The binder covers a mixed surface on a putative dipeptidase from Acetobacter: one face of a helix, the neighbouring strands and several surrounding loops. It is a minibinder of 82 residues that meets this surface with its own strands and the loops between them.

Target sequence: MEYAEFPALPGTRWSDRLKDVRPAQGAIGLEGACPAYLSAMVSNPTQVLNIIDAVREVKSPHEISRIAWTSDVMTQALAMMLGAVKNGTMVAHAIAGVTPYFYQRCLTEAPNYNVMSTHAAGLIQPPAYTDDPHNFSCLTAPCEPGGPFLGLIAGKINGYGAEIERTFFLEHVPEEARKPFDTMMEMRHKAYSMLKPGAVGSDIDAACLAIAKKAGYDTPLHRTGHSFGVTSHEAPFLAIGEDNVIQPGMLFSIEPGIYISGKAGFRHSDTVLVTETGYEILTKYPDDKEELTLA

Starting binder sequence: MKKLVEVNIIYYSPDDFELESFLLEYDVDPDDKEEVKELIEDILEFYGVDDEVEVVKKEDVYVVEVDLDDGDELEAAFIIEE

Folding the sequences together gives this model.
Amino acid sequence: MEYAEFPALPGTRWSDRLKDVRPAQGAIGLEGACPAYLSAMVSNPTQVLNIIDAVREVKSPHEISRIAWTSDVMTQALAMMLGAVKNGTMVAHAIAGVTPYFYQRCLTEAPNYNVMSTHAAGLIQPPAYTDDPHNFSCLTAPCEPGGPFLGLIAGKINGYGAEIERTFFLEHVPEEARKPFDTMMEMRHKAYSMLKPGAVGSDIDAACLAIAKKAGYDTPLHRTGHSFGVTSHEAPFLAIGEDNVIQPGMLFSIEPGIYISGKAGFRHSDTVLVTETGYEILTKYPDDKEELTLA
Amino acid sequence: MKKLVEVNIIYYSPDDFELESFLLEYDVDPDDKEEVKELIEDILEFYGVDDEVEVVKKEDVYVVEVDLDDGDELEAAFIIEE
């Protein structure tokens, strides 16, 4: 790879630096995020290729090691957060210990810790908020017996992210929650049964969508999965219209969900590595409704 | 002595959300609602929120929720610790 630094010296312009690195002849490939004014400074034919984005889709062993450790930290943070949930606990109190725990793990276990690229938080939705997967306007709401609740831990260490989410219950499982939870679990099991090298991302999403529709539920409010890297949501995606072929070394959030407008939402999410023959769940935590019913 | 500790700041977009949370303690009287409100407004200016915001206090927690352009939202929570 050839590059040139942009010096801090007065009078240096982008057009000057581009002359140093562009080929004298031939086409130039551009990333889709290239500013139009920069592409206008070259006389070469240009084509959008997104090569860097494509290279980032398959993680190196080093990246996998970082994400696996981050996934373990997030899983333990989820266990701690859920352990703070009791009848009457305000959401803000249940989540407040997550960030201090995360940084304590980083300070003691991450020798190359970079504070500028490291952060994490916990979130909880009480039942009334779960029908919108993005509504966390519930920080002062109490946790009361029943469910479904959503618990989420997401974060990055040195810029590499992971997340874990669980639909959980406090003290008992409401009868009306059983069918949607079991439907979500069927979608989750289907996604995992298909997740291996050679699979197509859109096929997995379509299979999950078909299960939700057959059970009588609306189209899910989000795609079945997305990847992680130096960004929290990046290609490849497990979504209708995304025909990427799954390869070993890809990472996904696997998060099929069931949403019942005005009533409740149900989802689990895990950080999952695609292996040579299948997959490995990096965020290992109980996923059945009995184990996820807190005392 | 009591201190004000950040729990999280969450930025929501239609397709995603971003979490920011730091181990920050603030030099403010945590029982002085007006002083805490001014501090929170100063913090939110960093995120492009220039207008006065409604800060809700419930027990030992301060919460702010702001609707932004294009359906984006911002939420922040701060807790009083002994």

Every structure and every effect on binding here comes from computation, not experiment. Each candidate is made by editing the best design so far, called the incumbent, and is compared with it. Edits always refer to binder residues.

## Candidate 1: positions 17 and 35

What's the verdict on F17E/E35D? Unfavourable, with weaker predicted binding. In the starting design, the binder's Phe17 sits on the second strand and rests against the target's Leu123, while Glu35, on a binder helix, makes no lasting contact.

The edited binder cannot be placed reliably on the target, so its contacts are unknown. Putting a charge where a ring met a hydrophobic side chain is the likelier cause, though the edits are not separated. The starting design stays.

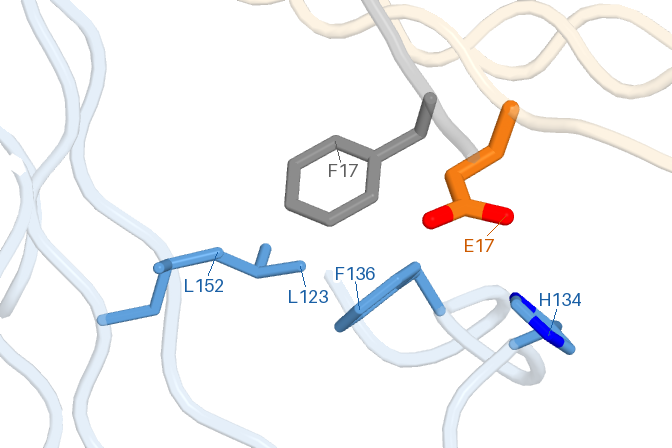
F17E beside the target's Leu123, His134, Phe136 and Leu152, with the old side chain gray, the new one orange and target residues blue. These views use one predicted model apiece and draw its polar contacts as dashes; the description keeps to bonds found in a majority of the models.

## Candidate 2: positions 23 and 75

If the binder carried L23N/E75K, would its binding get stronger? No, it is predicted to weaken. The binder's Leu23, in a loop, lies against Pro100 and Tyr103 of the target helix. Its Glu75, on the fifth strand, meets the target's Ser137 and Leu139.

Again the modelled placement is uncertain. Asparagine may suit the proline and aromatic ring less well than leucine does, but the charge reversal at 75 could also contribute. Both edits are dropped.

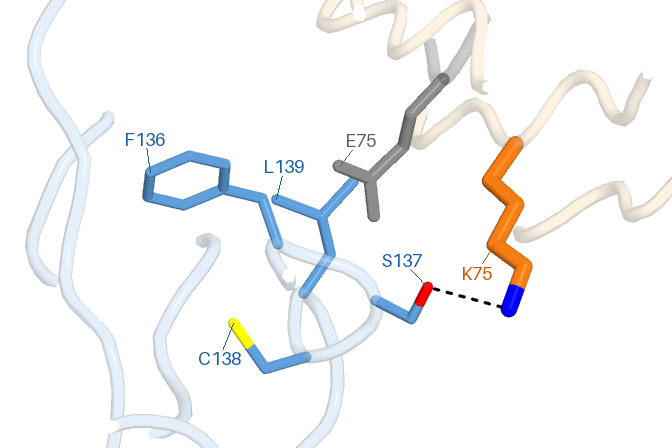
E75K near the target's Phe136, Ser137, Cys138 and Leu139.

## Candidate 3: positions 65 and 75

Would swapping the incumbent for the E65K/E75F variant improve our hit? Yes, a predicted improvement. The binder's Glu65, on the fourth strand, only grazes the target's Ser137, and Lys65 finds no regular partner.

At 75, phenylalanine keeps the contact with Ser137 and trades the target's Leu139 for Phe136. Two aromatic rings together can bury nonpolar surface, a plausible source of the gain, although this pair alone cannot assign the credit. Both edits carry forward.

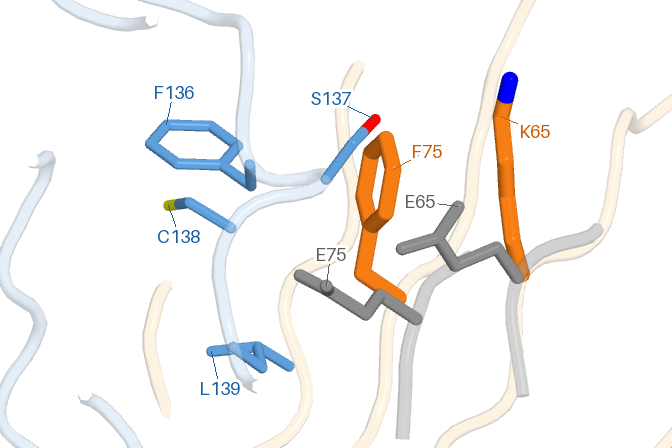
E65K/E75F with the target's Phe136, Ser137, Cys138 and Leu139.

## Candidate 4: positions 19 and 59

What's the verdict on L19E/E59Y? Strongly unfavourable, with much weaker predicted binding. The binder's Leu19, on the second strand, covers the target's Ala121 and Leu123, and Glu59, in a loop, leans on the target's Met90.

No dependable arrangement of the complex emerges. Burying a carboxylate against alanine and leucine would strip away its water without supplying a polar partner, which may explain the loss. The bulkier Tyr59 cannot be ruled out. The incumbent stands.

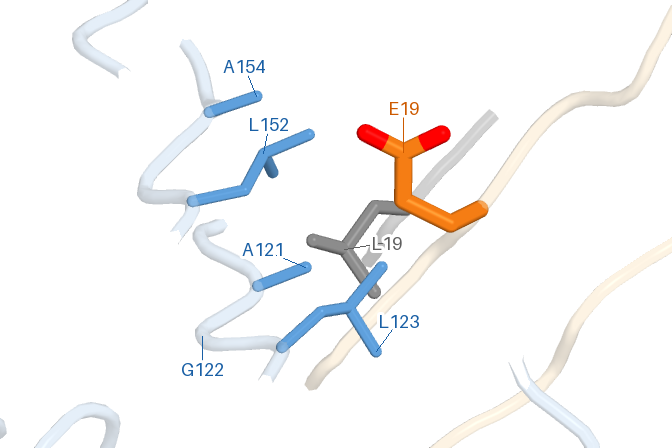
L19E among the target's Ala121, Gly122, Leu123, Leu152 and Ala154.

## Candidate 5: positions 12 and 20

If the binder carried Y12K/E20R, would it hold the target more tightly? Yes, binding is predicted to strengthen. In the incumbent, Tyr12 on the first strand contacts the target's His134. Lys12 lies along both His134 and Phe136 and adds a hydrogen bond to the His134 backbone. Lysine plausibly fits because it combines a nonpolar stem with a hydrogen-bonding tip.

On the second strand, Arg20 meets the target's His119 just as Glu20 does, while the binder's Leu19 loses touch with the target's Leu123. The individual contributions are unknown, and both edits are kept.

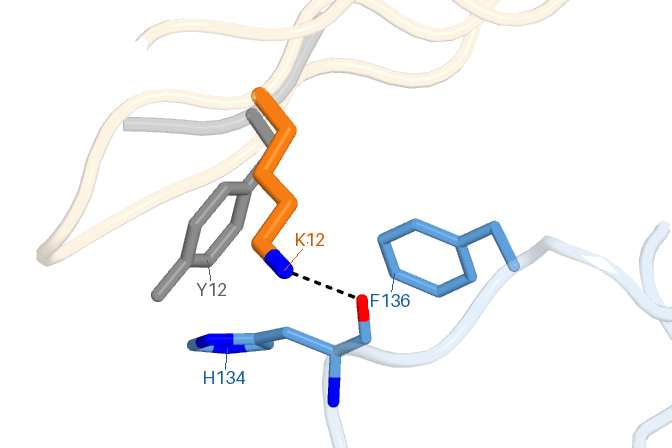
Y12K next to the target's His134 and Phe136.

## Candidate 6: position 75

Would replacing the incumbent with the F75E variant improve our hit? No, a large predicted setback. Restoring glutamate shifts this side chain from the target's Phe136 and Ser137 back to Ser137 and Leu139. Elsewhere, the binder's Lys12 stops lying against the target's His134 and Phe136, and Leu19 moves from the target's Gly122 to Leu123.

This single edit isolates the value of Phe75. Its ring probably both covers Phe136 and steadies nearby contacts, and it stays.

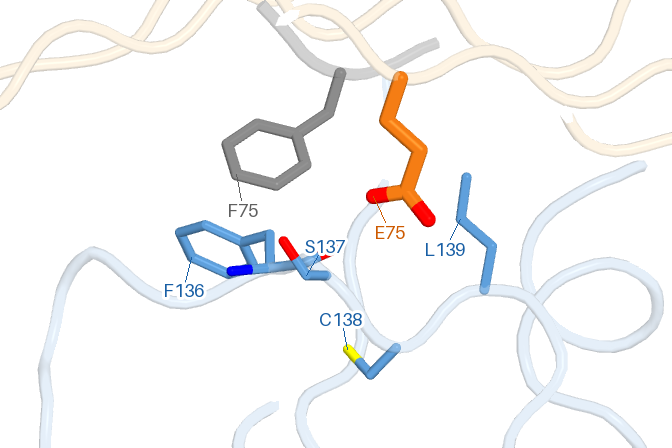
F75E alongside the target's Phe136, Ser137, Cys138 and Leu139.

## Candidate 7: position 22

What's the verdict on F22Y? Neutral, with predicted binding essentially unchanged. The binder's Phe22, in the loop after the second strand, rests on the target's His119, and tyrosine does the same. The added hydroxyl gains no hydrogen bond to the target and appears to cost nothing. The incumbent keeps Phe22.

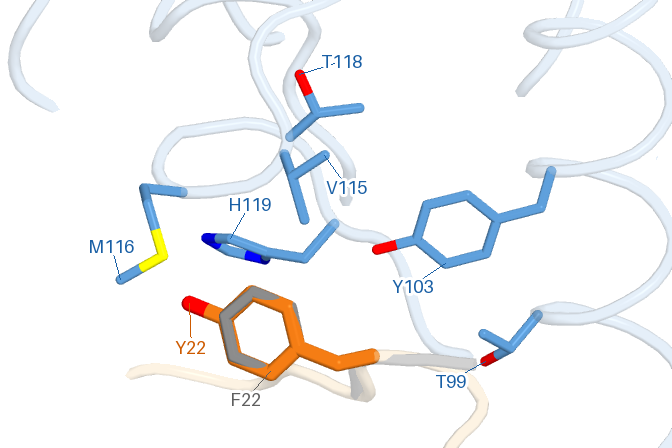
F22Y with the target's Thr99, Tyr103, Val115, Met116, Thr118 and His119.

## Candidate 8: position 21

If the binder carried S21G, would its binding get stronger? Yes, the prediction is that it would. Ser21, in the same binder loop, touches and hydrogen-bonds to Thr99 on the target helix. Glycine gives that up, and its backbone instead forms a hydrogen bond with the backbone of the target's Ala120.

With no side chain and more freedom to bend, glycine probably lets the loop settle against the target strand. S21G joins the incumbent.

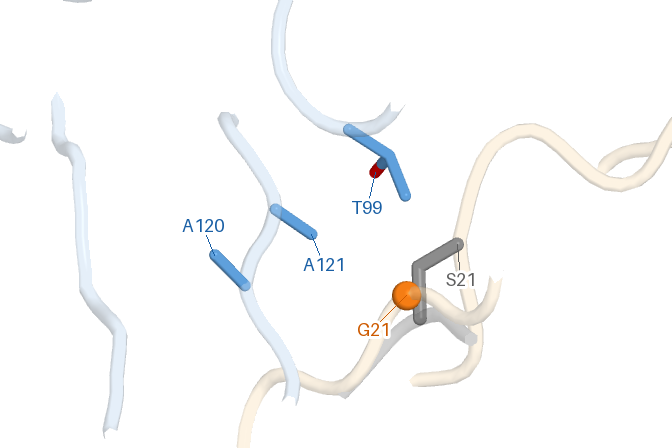
S21G near the target's Thr99, Ala120 and Ala121.

## Candidate 9: positions 22 and 58

Would swapping the incumbent for the F22G/K58I variant improve our hit? No, predicted binding falls sharply. Gly22 loses the contact with the target's His119 and only brushes Thr99. On the binder's third strand, Ile58 still meets the target's Met90 and Thr140, but cannot make the hydrogen bond that Lys58 donates to the Thr140 backbone.

The binder's Asn8 gains contact with the target's Ile95, but the Gly21 backbone bond disappears and the binder's Leu19 and Asp60 lose packing. An overly flexible loop, the missing lysine tip or both could be responsible. Neither edit is kept.

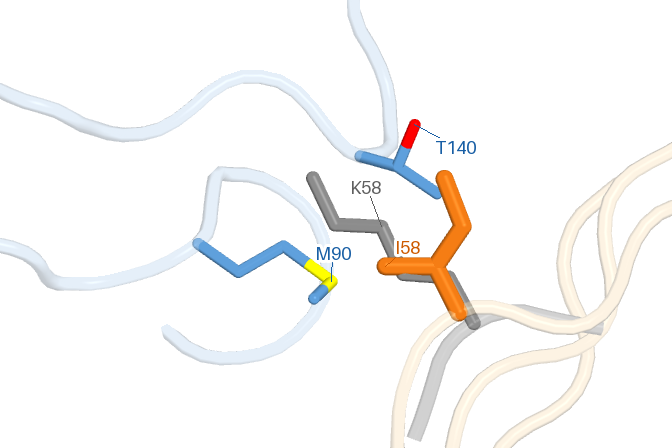
K58I beside the target's Met90 and Thr140.

## Candidate 10: positions 22 and 77

What's the verdict on F22L/A77M? Very unfavourable, with a large predicted loss of binding. Leu22 leaves the target's His119 and only skims Thr99 and Tyr103. On the binder's fifth strand, Ala77 touches the target's Leu139, and the longer methionine reaches Ala92 and Ile95 as well.

However, the binder's Val7 and Ile79 lose their contacts with the target helix, and Leu19 and Gly21 shift to form new backbone hydrogen bonds. Methionine may be crowding its neighbours off the surface, though its effect is not isolated. The incumbent remains.

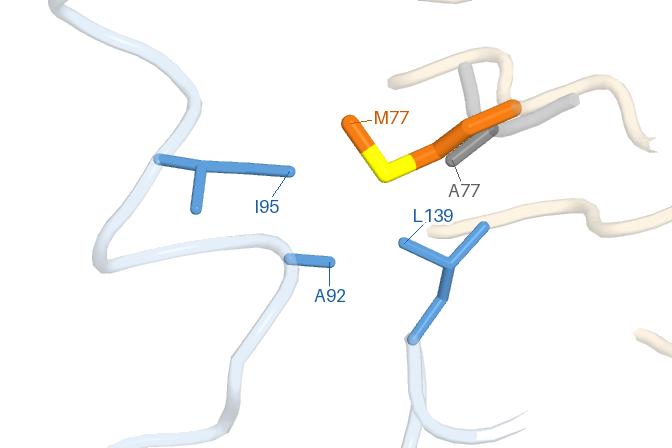
A77M with the target's Ala92, Ile95 and Leu139.

## Candidate 11: positions 17 and 58

If the binder carried F17M/K58E, would it bind more strongly? No, it is expected to bind far more weakly. The binder's Phe17 now sits among the target's His134, Phe136 and Leu152. Methionine keeps the last two but exchanges His134 for Leu123, and the binder's Lys12 slips off Phe136.

Glu58 retains contact with the target's Thr140 but loses Met90 and the backbone hydrogen bond. Like isoleucine, glutamate lacks lysine's donor group, which may matter, as may the missing ring at 17. Both edits are discarded.

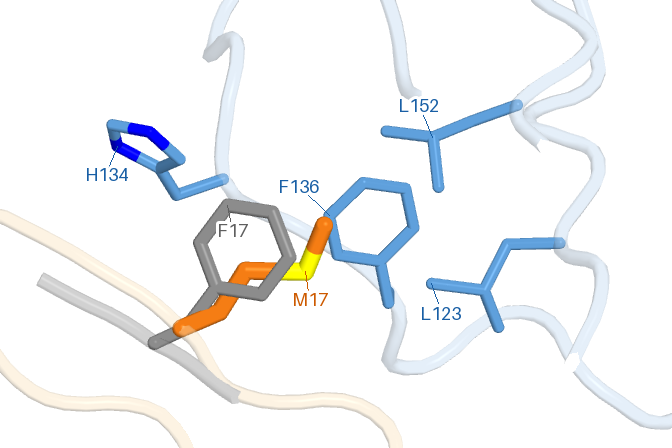
F17M among the target's Leu123, His134, Phe136 and Leu152.

## Candidate 12: positions 6 and 20

Would trading the incumbent for the E6N/R20Y variant improve our hit? Yes, a predicted step forward. Position 6, on the binder's first strand, has no persistent target contact with either residue. In this incumbent, Arg20 only grazes the target's His119, Ala120 and Ala121, whereas Tyr20 settles against His119.

The binder's Glu18 also gains a hydrogen bond to the target's Ser232, and Ile79 reaches the target's Ala96. A flat, rigid ring may seat the strand better than a flexible arginine. Both edits carry forward.

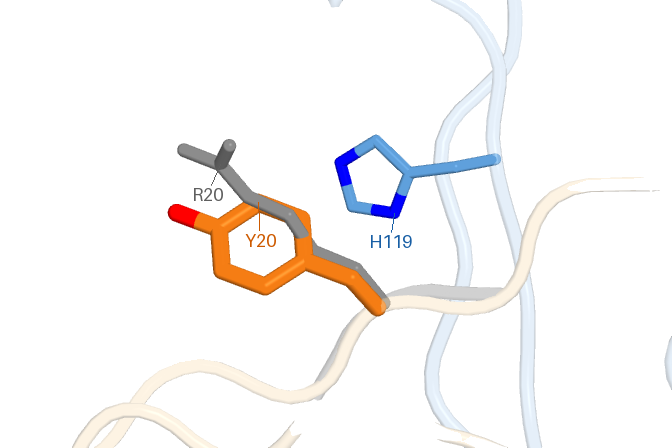
R20Y next to the target's His119.

## Candidate 13: positions 20 and 73

What's the verdict on Y20R/E73L? Markedly unfavourable, with much weaker predicted binding. Arg20 still reaches the target's His119, and position 73, on the binder's fifth strand, has no settled contact before or after.

Hydrogen bonds vanish elsewhere: binder Lys12 to the target's His134 backbone, and binder Glu18 to the target's Ser232. This fits a role for Tyr20 in positioning its neighbours, though Leu73 could act indirectly. The incumbent is retained.

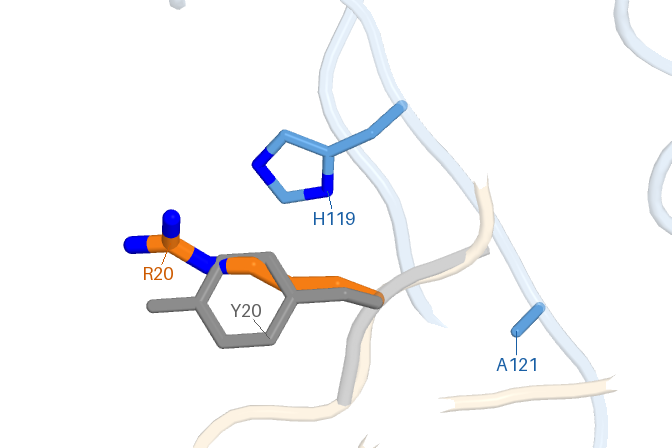
Y20R with the target's His119 and Ala121.

## Candidate 14: position 75

If the present incumbent carried F75E, would its binding get stronger? No, it is predicted to weaken. The side chain leaves the target's Phe136 and Ser137 and touches only Leu139. The binder's Lys65 gains a hydrogen bond to Ser137, Val63 shifts from the target's Thr140 to Leu139, and Ile79 loses the target's Ala96.

The new polar contact apparently cannot replace the aromatic one, so Phe75 stays.

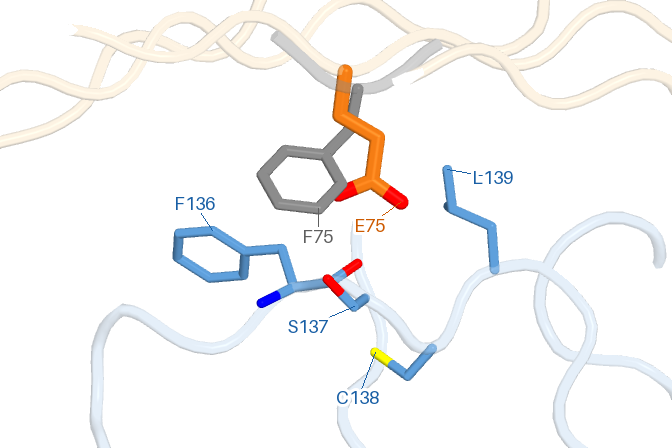
F75E near the target's Phe136, Ser137, Cys138 and Leu139.

## Candidate 15: positions 20 and 75

Would swapping the incumbent for the Y20R/F75E variant improve our hit? No, a major predicted setback. Arg20 keeps contact with the target's His119, and the binder's Glu75 and Lys65 both hydrogen-bond to the target's Ser137. But position 75 no longer covers the target's Phe136, the bond from binder Glu18 to target Ser232 goes again, and the binder's Val63 and Ala77 lose the target's Thr140 and Leu139, respectively.

The loss exceeds that for F75E alone on the same incumbent, suggesting that Tyr20 makes its own contribution. Both rings stay.

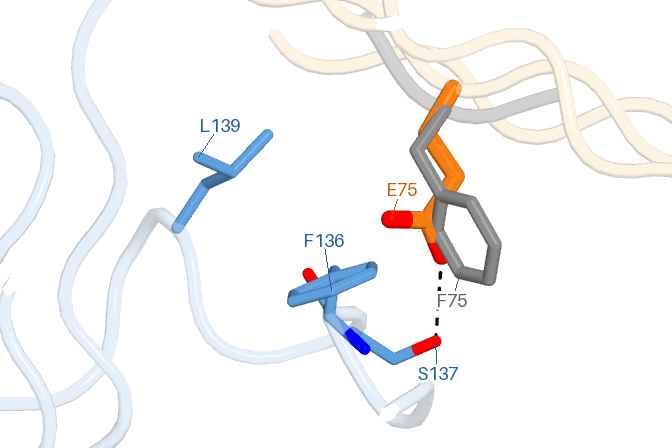
F75E beside the target's Phe136, Ser137 and Leu139.

## Candidate 16: positions 22 and 23

What's the verdict on F22L/L23I? Neutral, with about the same predicted binding. Ile23 covers the target's Pro100 and Tyr103 as leucine does. Leu22 gives up the target's His119 and just skims Thr99, while the binder loses the Gly21 backbone bond and the Ile79 contact with the target's Ala96.

The contacts do not explain why these losses cost so little. A ring at 22 seems dispensable here, which points toward Met77 as the problem in candidate 10. The incumbent is unchanged.

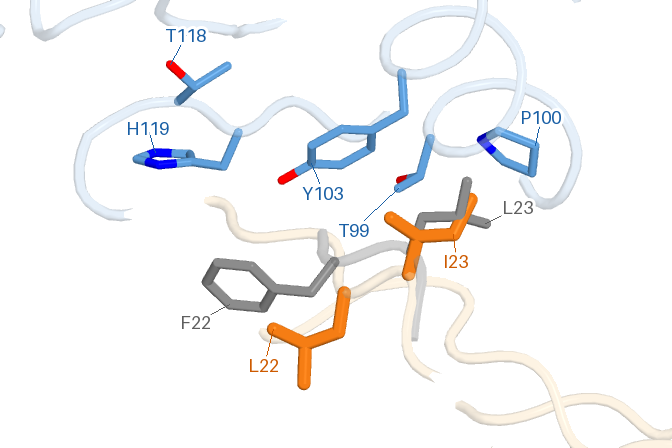
F22L/L23I with the target's Thr99, Pro100, Tyr103, Thr118 and His119.

## The resulting design

Candidate 12 is the best overall, carrying E6N/Y12K/E20Y/S21G/E65K/E75F relative to the start. Its predicted binding is far stronger, and its interface is modelled with confidence.

Final binder sequence: MKKLVNVNIIYKSPDDFELYGFLLEYDVDPDDKEEVKELIEDILEFYGVDDEVEVVKKEDVYVVKVDLDDGDELFAAFIIEE

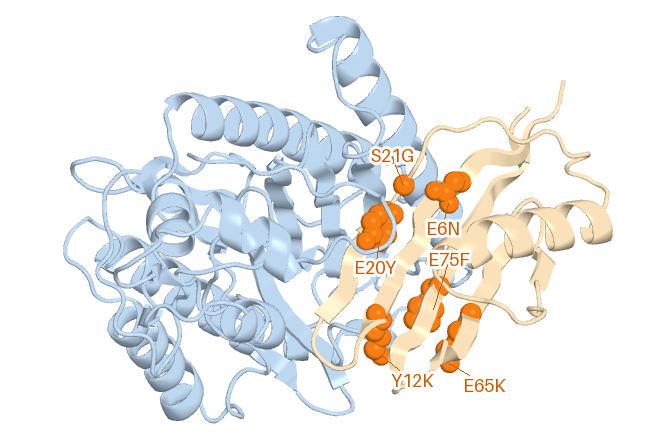
The whole final complex, with the target pale blue, the binder pale orange and the side chains that differ from the start as orange spheres.

## What this target wants

The predictions most clearly favor phenylalanine at binder position 75, against the target's Phe136, and glycine at 21, beside the target's Ala120. Single edits support both. Paired edits also favor tyrosine at 20, on the target's His119, and, less certainly, lysines at 12 and 58, which reach the target backbone at His134 and Thr140.

The favored design keeps nonpolar binder residues on nonpolar target surface: Phe17 by Phe136 and Leu152, Leu19 on Ala121, leucine (or apparently isoleucine) at 23 on Pro100 and Tyr103, and the small Ala77 on Leu139. Binder Val7, Val61 and Ile79 cover the target helix but are never varied. Position 22 accepts tyrosine and, in one pairing, leucine.

The predictions argue most firmly against glutamate at 75, even when it gains a hydrogen bond. With less certainty, since these edits come in pairs, they disfavor acidic residues at 17 and 19, asparagine at 23, glycine at 22, extra bulk at 77 and loss of the lysine at 58.